The target is interleukin-20 (isoform X2, from Amniota): MESQANDQNIDFRVLRNAGSLQDTEPSDRCCLLRHLLGLYLDRVFRNYQTSDHHTLRKISSLANSFLTIKKDLQLCHTYTTCHCGEEATEKYRQILSHFEQLEPQAAAVKVLGELDILLRWMKETEQG

The starting binder is a nanobody, with both chains numbered sequentially: QVQLVESGGGLVQPGGSLRLSCAASRSGSFIRAMGWYRQAPGKERESVASHRVSGSTNYADSVKGRFTISRDNAKNTVYLQMNSLKPEDTAVYYCTTTGLLTRERSWGQGTQVTVSS

Modelled complex:
């Protein structure tokens, strides 16, 4: 009989299960980051339901910050290369596929819980 | 970490001109702003000019009309054209960047500008 994987118990992490973000070539990281910011803005923050006003205020602040970063990345793409090669596109497709294996609220909770992975990757990507 | 390479400092007579340049070692895709600060002996470091990724520029009041900041995004390089230099412009000029993602500031090593007769 199969292991716990065959129990269809999907105890996995969306960003980690799509492989290491660190494996992405530096030229592709801008494009992958733009996609991930879009995922958080369009699907994670919007679908996260809570009655806790403190948490809602935090999410609003994050959303504002992510919107600003995404806009600035668009400006960089206009003036410098923000390469959207096949590696970035495929890695994002895999992340989105994992995200879509979950019910929308559960997916939002899971991916918001992985925010530290994204933030650390952003810092490391900027530092070099 | 963004590495900054400065050039163009030196000794110049009052009324003269200098052009500073600063190249960042990485793509501009992760730099929100590039600019210049300066520090004269015995004084605090002060902002001189900045150029944001949006194209917006800012200048200290003391240099408006005399200094011009420009950016070559393809080379990830910022320039400071300094005209009508005065003895009070004498300082170490530091190139600086702010990160697009973290908003953290990085500094160059500085280049000396000396304006004296």
């Amino acid at each position: 009989m199969e292991s716990q994987a065959n129990d269809q118990n999907i105890d996995f992490r969306v960003l980690r299960n799509a492989g290491s973000l660190q494996d992405t070539e530096p030229s592709d990281r801008c494009c992958l980051l733009r996609h991930l910011l879009g995922l958080y803005l369009d699907r994670v923050f919007r679908n996260y339901q809570t009655s806790d006003h403190h948490t809602l205020r935090k999410i609003s602040s994050l959303a504002n910050s992510f919107l600003t970063i995404k806009k600035d990345l668009q400006l960089c793409h206009t003036y410098t290369t923000c390469h959207c090669g096949e590696e970035a596109t495929e890695k994002y497709r895999q992340i989105l596929s994992h995200f879509e294996q979950l019910e929308p609220q559960a997916a939002a909770v899971k991916v918001l819980g992985e925010l530290d992975i994204l933030l650390r990757w952003m810092k490391e990507t900027e530092q070099g | 970490q963004v590495q900054l390479v400065e050039s163009g400092g030196g000794l110049v007579q009052p009324g003269g001109s200098l052009r500073l340049s600063c190249a960042a070692s990485r793509s501009g895709s992760f730099i929100r702003a590039m600019g210049w600060y300066r520090q004269a002996p015995g004084k605090e470091r002060e902002s001189v000019a900045s150029h944001r990724v949006s194209g917006s520029t800012n200048y200290a009041d003391s240099v408006k009309g005399r200094f011009t900041i420009s950016r070559d995004n393809a080379k990830n390089t910022v320039y400071l054209q300094m005209n009508s230099l005065k003895p009070e412009d004498t300082a170490v000029y530091y190139c600086t960047t702010t990160g697009l993602l973290t908003r953290e500031r990085s500094w160059g090593q500085g280049t000396q500008v000396t304006v004296s007769s």

Every structure and outcome here reflects a model's prediction of the interface, and none comes from an experiment.

## Step 1: Arg103 and Glu104

In the binder's CDR3, Arg103 forms a salt bridge with the target's Asp72, while Glu104 grazes the target's Lys123 and Gln127. What do R103L and E104D do together?

The pair is inferior by the score, so the starting design remains the parent sequence. Leu103 only brushes the target's Glu126, Asp104 holds no steady contact, and the binder's Val53 leaves the target's Leu75. Losing the salt bridge is a plausible cause, though the mutations are not tested separately.

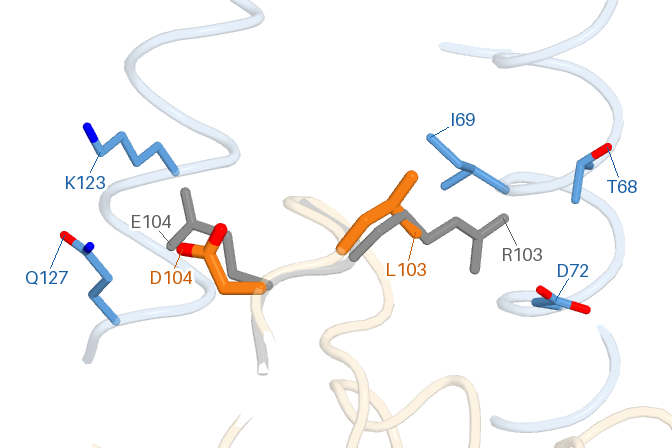
R103L and E104D near the target's Asp72, Lys123 and Gln127, with old side chains gray, new ones orange and target residues blue. Here and below, any dashes link polar atoms that lie close in one sampled model; the discussion ignores those that don't recur across predictions.

## Step 2: Gly99

Gly99, in CDR3, makes only glancing contact with the target's Glu126. How does G99D fare?

It is predicted to diminish binding sharply and is dropped. The model finds no reliable way to dock the variant. Aspartate may repel Glu126, or the loop may need glycine's small size and backbone freedom.

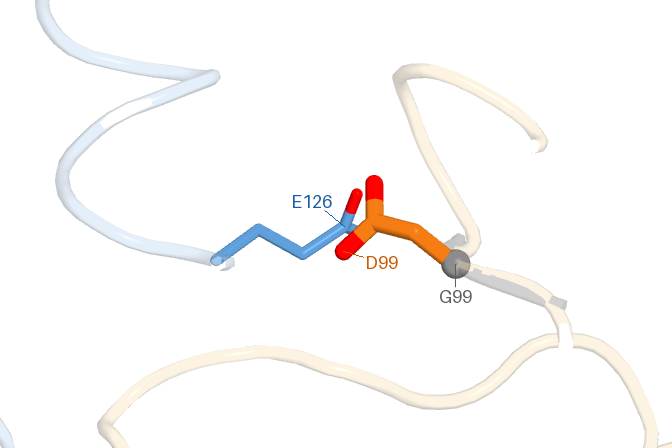
G99D overlaid on the parent's pose, beside the target's Glu126.

## Step 3: Three CDR1 positions

The binder's Arg26 skims the target's Gly128, Phe30 packs against its Cys30, Leu73 and Thr125, and Arg32 forms a salt bridge with its Asp72. What follows from R26H, F30Y and R32Y?

This variant is superior by the score and becomes the parent sequence. His26 hydrogen-bonds to the backbone of Gln127, Tyr30 lies against Leu73, Thr125 and Glu126, and Tyr32 rests on Asp72. The salt bridge from position 32 appears dispensable, perhaps because Arg103 also pairs with Asp72. This step alone cannot apportion the credit.

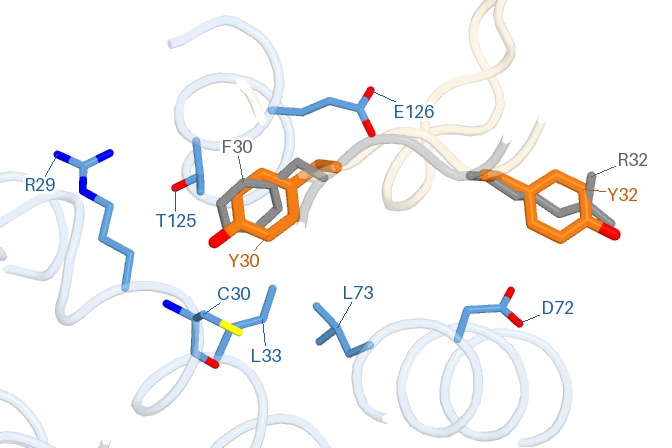
F30Y and R32Y among the target's Cys30, Leu33, Asp72, Leu73, Thr125 and Glu126.

## Step 4: Leu100, Thr102 and Arg103

In CDR3, Leu100 packs against the target's Asp72 and Leu73, and Thr102 against its Lys123 and Glu126. Both hydrogen-bond to Glu126, while Arg103 pairs with Asp72. How do L100R, T102E and R103N compare?

The combination is far inferior by the score, yields no dependable pose and is discarded. It puts a charge on a hydrophobic patch, places an acid beside Glu126 and removes a salt bridge, any of which could be responsible.

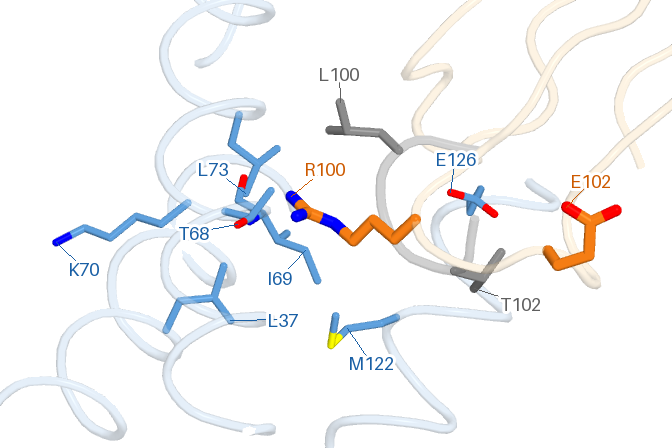
L100R and T102E overlaid on the parent's pose, near the target's Ile69, Leu73, Met122 and Glu126.

## Step 5: Ser29, Tyr30 and Gly99

The binder's Ser29 lightly touches the target's Cys76 and Thr80, Tyr30 covers Leu73, Thr125 and Glu126, and Gly99 sits at the edge of Glu126. What happens with S29F, Y30H and G99S?

Predicted binding is greatly diminished, and the parent sequence stands. Without a trustworthy pose, the cause is uncertain. Two small residues grow and an aromatic contact becomes smaller and more polar, so both crowding and weaker packing are possible.

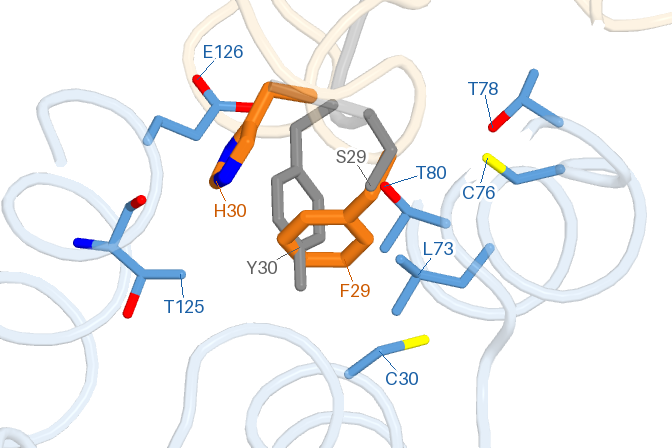
Y30H and S29F with the target's Leu73, Cys76, Thr78, Thr80, Thr125 and Glu126.

## Step 6: Ser54 and Thr102

Ser54, in CDR2, just reaches the target's Leu75. Thr102 packs against the target's Lys123 and Glu126, bonding to the latter through both backbone and side chain. What is the effect of S54T with T102P?

By the score the pair is much inferior, and it is set aside with no convincing pose. Proline has neither a backbone NH nor a hydroxyl to offer Glu126, making it the likelier culprit, although S54T is not excluded.

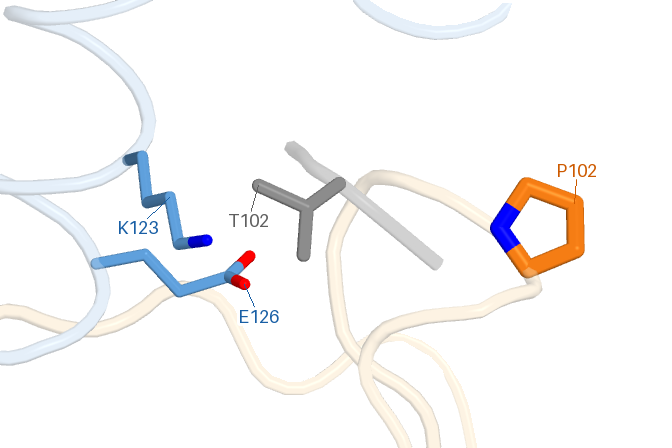
T102P overlaid on the parent's pose, beside the target's Lys123 and Glu126.

## Step 7: Val53 and Leu101

CDR2's Val53 leans on the target's Asp72 and Leu75. CDR3's Leu101 nestles among the target's Leu33, Leu73, Met122 and Glu126, with a backbone hydrogen bond to Glu126. Where do V53I and L101R lead?

They are predicted to diminish binding severely, and neither is kept. No credible complex emerges. Adding a methyl group at 53 is chemically mild, so suspicion falls on the charged arginine entering a largely hydrophobic pocket.

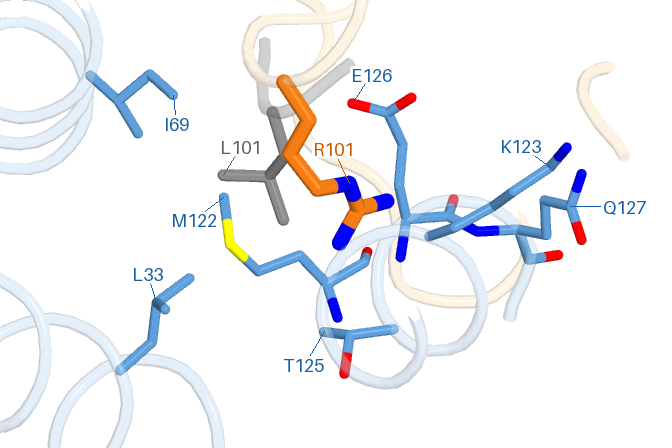
L101R overlaid on the parent's pose, among the target's Leu33, Ile69, Met122 and Glu126.

## Step 8: Tyr30

The binder's Tyr30 packs against the target's Leu73, Thr125 and Glu126. What happens when Y30F removes its hydroxyl?

The mutation is inferior by the score, so tyrosine stays. Phe30 keeps those neighbors and adds the target's Cys30, while the binder's Val53 gains the target's Tyr79. The contacts do not explain the decline, but this isolated change suggests that the hydroxyl is useful.

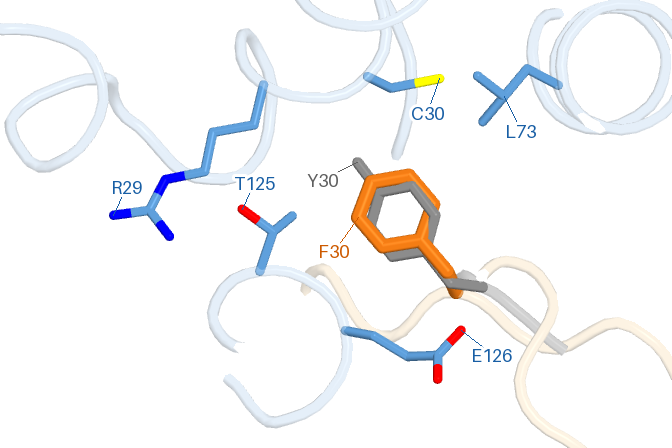
Y30F beside the target's Cys30, Leu73, Thr125 and Glu126.

## Step 9: Val53 and Thr98

The binder's Val53 contacts the target's Asp72 and Leu75, whereas Thr98 in CDR3 has no lasting contact with the target. What comes of V53I and T98I?

The pair is predicted to boost binding, and both mutations enter the parent sequence. Ile53 packs against Leu75 and Cys76, and the binder's Tyr30 gains the target's Leu33, Cys76 and Tyr79. Ile98 still makes no steady contact. Isoleucine may fit the nonpolar patch better at 53, or position 98 may help shape the loop. Either way, the result supports blaming L101R in step 7.

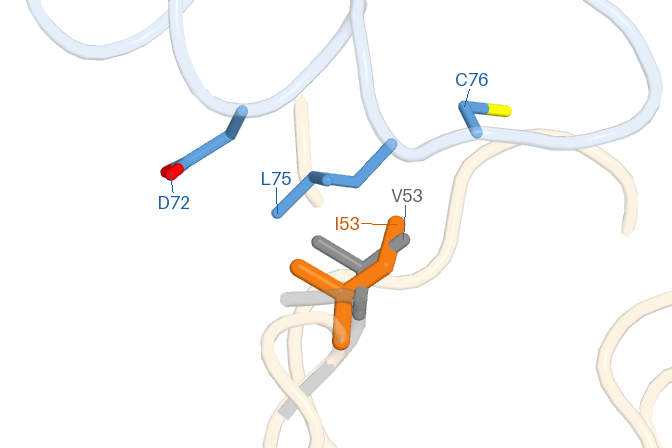
V53I beside the target's Asp72, Leu75 and Cys76.

## Step 10: Ser29

CDR1's Ser29 now rests against the target's Thr78. What does removing its side chain with S29G do?

The variant is superior by the score and takes over as the parent sequence. Gly29 only skims the target's Cys76 and Thr78, while the binder's Leu100 gains packing against Cys76. The benefit may be indirect, with a smaller, more flexible residue letting the loops settle against the target.

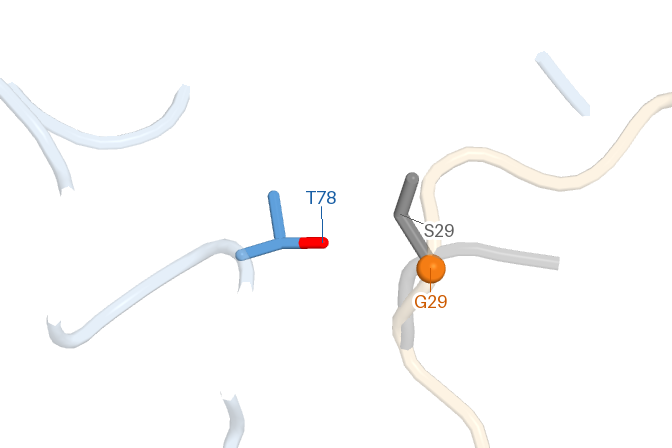
S29G next to the target's Thr78.

## Step 11: Ile53

The binder's Ile53 lies against the target's Leu75 and Cys76. How does the polar mutation I53Q perform?

It is predicted to diminish binding, and isoleucine is retained. Gln53 hydrogen-bonds to the backbone of the target's Asp72 and keeps Cys76, but loses Leu75. The binder's Tyr30 also parts from the target's Leu33, Cys76 and Thr78. The new bond apparently cannot repay the lost packing.

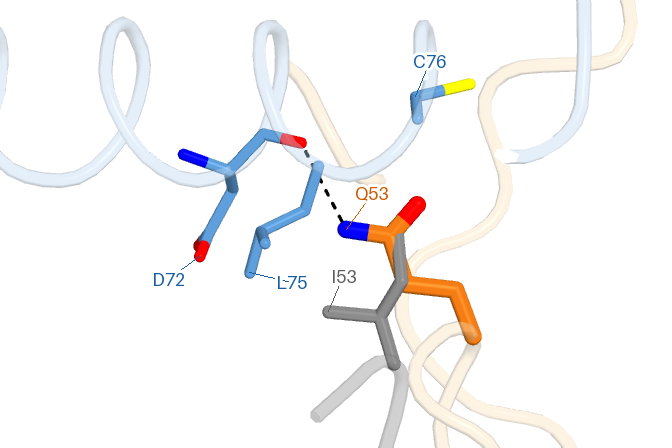
I53Q beside the target's Asp72, Leu75 and Cys76.

## Step 12: His26 and Tyr30

The binder's His26 now grazes the target's Gln127 and Gly128, while Tyr30 spans Leu33, Leu73, Cys76, Thr78, Thr125 and Glu126. What if H26R and Y30F restore the starting residues?

The reversion is inferior by the score and is not adopted. Arg26 touches as lightly as histidine does. Phe30 picks up the target's Cys30 but loses Leu33, Cys76 and Thr78, and the binder's framework Ala74 leaves the target's His77. New contacts arise from the binder's Ile53 to Tyr79 and from Leu101 to Thr125. Step 8 points toward Y30F as a contributor.

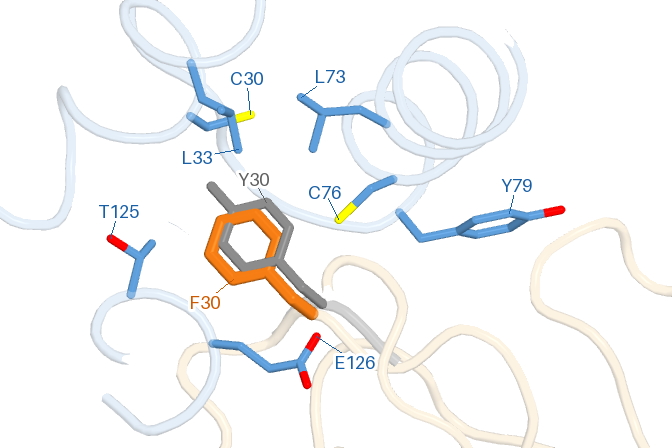
Y30F among the target's Cys30, Leu33, Leu73, Cys76, Thr125 and Glu126.

## Step 13: Tyr32, Ser54 and Arg103

The binder's Tyr32 packs against the target's Asp72, Arg103 forms a salt bridge with it, and Ser54 brushes the target's Leu75. What results from Y32I, S54P and R103K?

Together they are predicted to diminish binding, leaving the parent sequence unchanged. Ile32 and Lys103 preserve the Asp72 contacts, the binder's Arg52 adds another salt bridge there, and Pro54's backbone hydrogen-bonds to the target's Tyr79. However, the binder's Tyr30 loses the target's Leu33, Cys76 and Thr78, which may outweigh the polar gains.

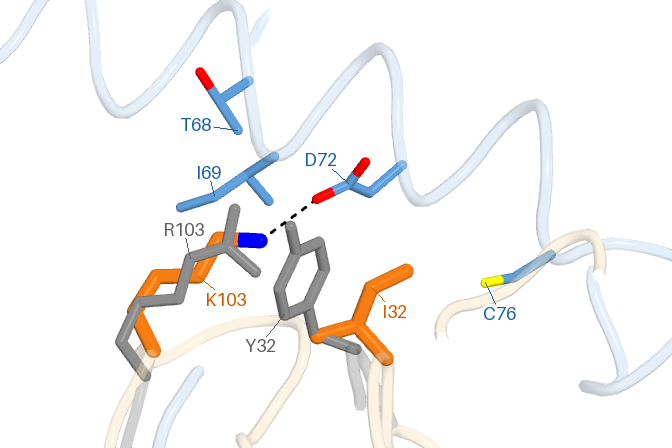
R103K and Y32I near the target's Thr68, Ile69, Asp72 and Cys76.

## Step 14: Ser27, Ile53 and Leu101

The binder's Ser27 skirts the target's Glu126, Gln127 and Gly128, Ile53 covers Leu75 and Cys76, and Leu101 occupies the pocket of Leu33, Leu73 and Met122. How do S27I, I53T and L101V fare?

The trio is far inferior by the score and is rejected, with no reliable docking. Valine may be too short for the pocket and threonine too polar for its patch, though no mutation can be singled out.

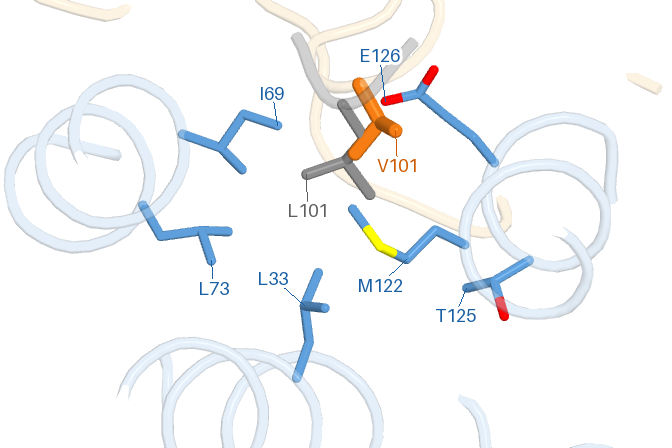
L101V among the target's Leu33, Ile69, Leu73, Met122 and Glu126.

## Step 15: His26, Ser27 and Tyr32

In CDR1, His26 and Ser27 lightly touch the target's C-terminal residues, and Tyr32 rests on its Asp72. What do H26K, S27D and Y32W bring?

Predicted binding is diminished, so none carries forward. Lys26 has no steady partner, Asp27 only grazes Gly128, and Trp32 both packs against Asp72 and hydrogen-bonds to it. These contacts offer no clear explanation, although Asp27 may be unwelcome near the target's acidic end.

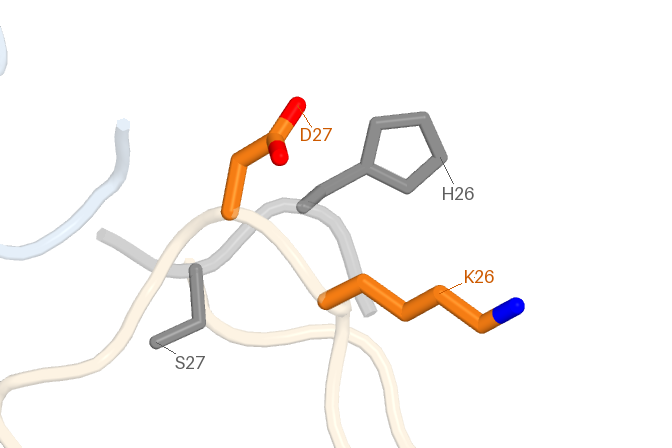
S27D and H26K with the old binder overlaid on the new pose, and no target residue close enough to draw.

## Step 16: Leu100

The binder's Leu100 packs against the target's Asp72, Leu73 and Cys76, and its backbone hydrogen-bonds to Glu126. What does the similarly sized L100Q do?

This single mutation is far inferior by the score, and leucine stays. Gln100 keeps the Glu126 bond and Asp72 packing and adds a hydrogen bond to Asp72's backbone, but loses Leu73 and Cys76. The binder's Tyr30 also loses the target's Leu33 and Thr78, and Ala74 loses His77. New contacts from the binder's Asn73 to Tyr79 and from Leu101 to Thr125 do not compensate. Hydrophobic packing seems to matter most here.

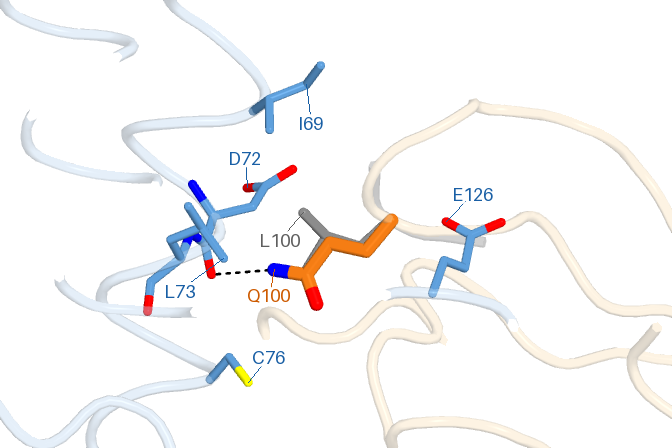
L100Q among the target's Ile69, Asp72, Leu73, Cys76 and Glu126.

## What the predictions favor

The best design comes from step 10 and carries R26H, S29G, F30Y, R32Y, V53I and T98I. It is far superior to the start by the score, and its interface is confidently predicted.

Its sequence is: QVQLVESGGGLVQPGGSLRLSCAASHSGGYIYAMGWYRQAPGKERESVASHRISGSTNYADSVKGRFTISRDNAKNTVYLQMNSLKPEDTAVYYCTTIGLLTRERSWGQGTQVTVSS

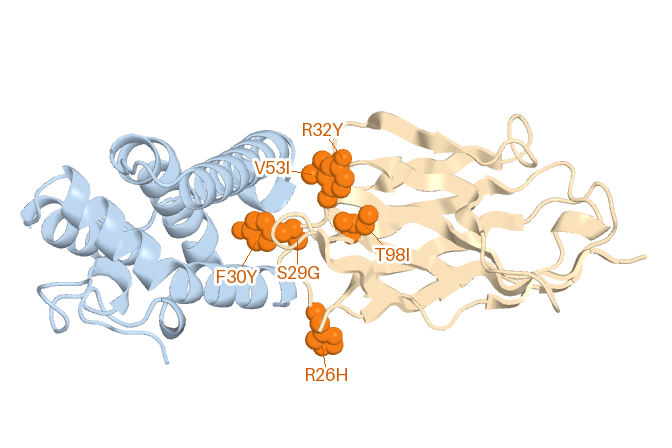
The final complex, with the target pale blue, the binder pale orange and side chains that differ from the start shown as orange spheres.

The predictions favor hydrophobic coverage of the target's Leu33, Leu73, Leu75, Cys76 and Met122. In the binder, that means leucines at 100 and 101, isoleucine at 53, and tyrosine in preference to phenylalanine at 30. Glycine suits positions 29 and 99.

Polar contacts surround this core. The target's Glu126 takes hydrogen bonds from the binder's backbone at 100 through 102 and from Thr102's side chain. The target's Asp72 meets Arg103 and Tyr32, its Lys123 pairs with Glu104, and its Thr78 bonds to Gly28's backbone.

Avoid trading packing for a hydrogen bond at 53 or 100, adding an acid at 99, or pulling Tyr30 away from its neighbors. Arginine or valine at 101 and proline or glutamate at 102 also look unfavorable, though that evidence comes only from combined mutations.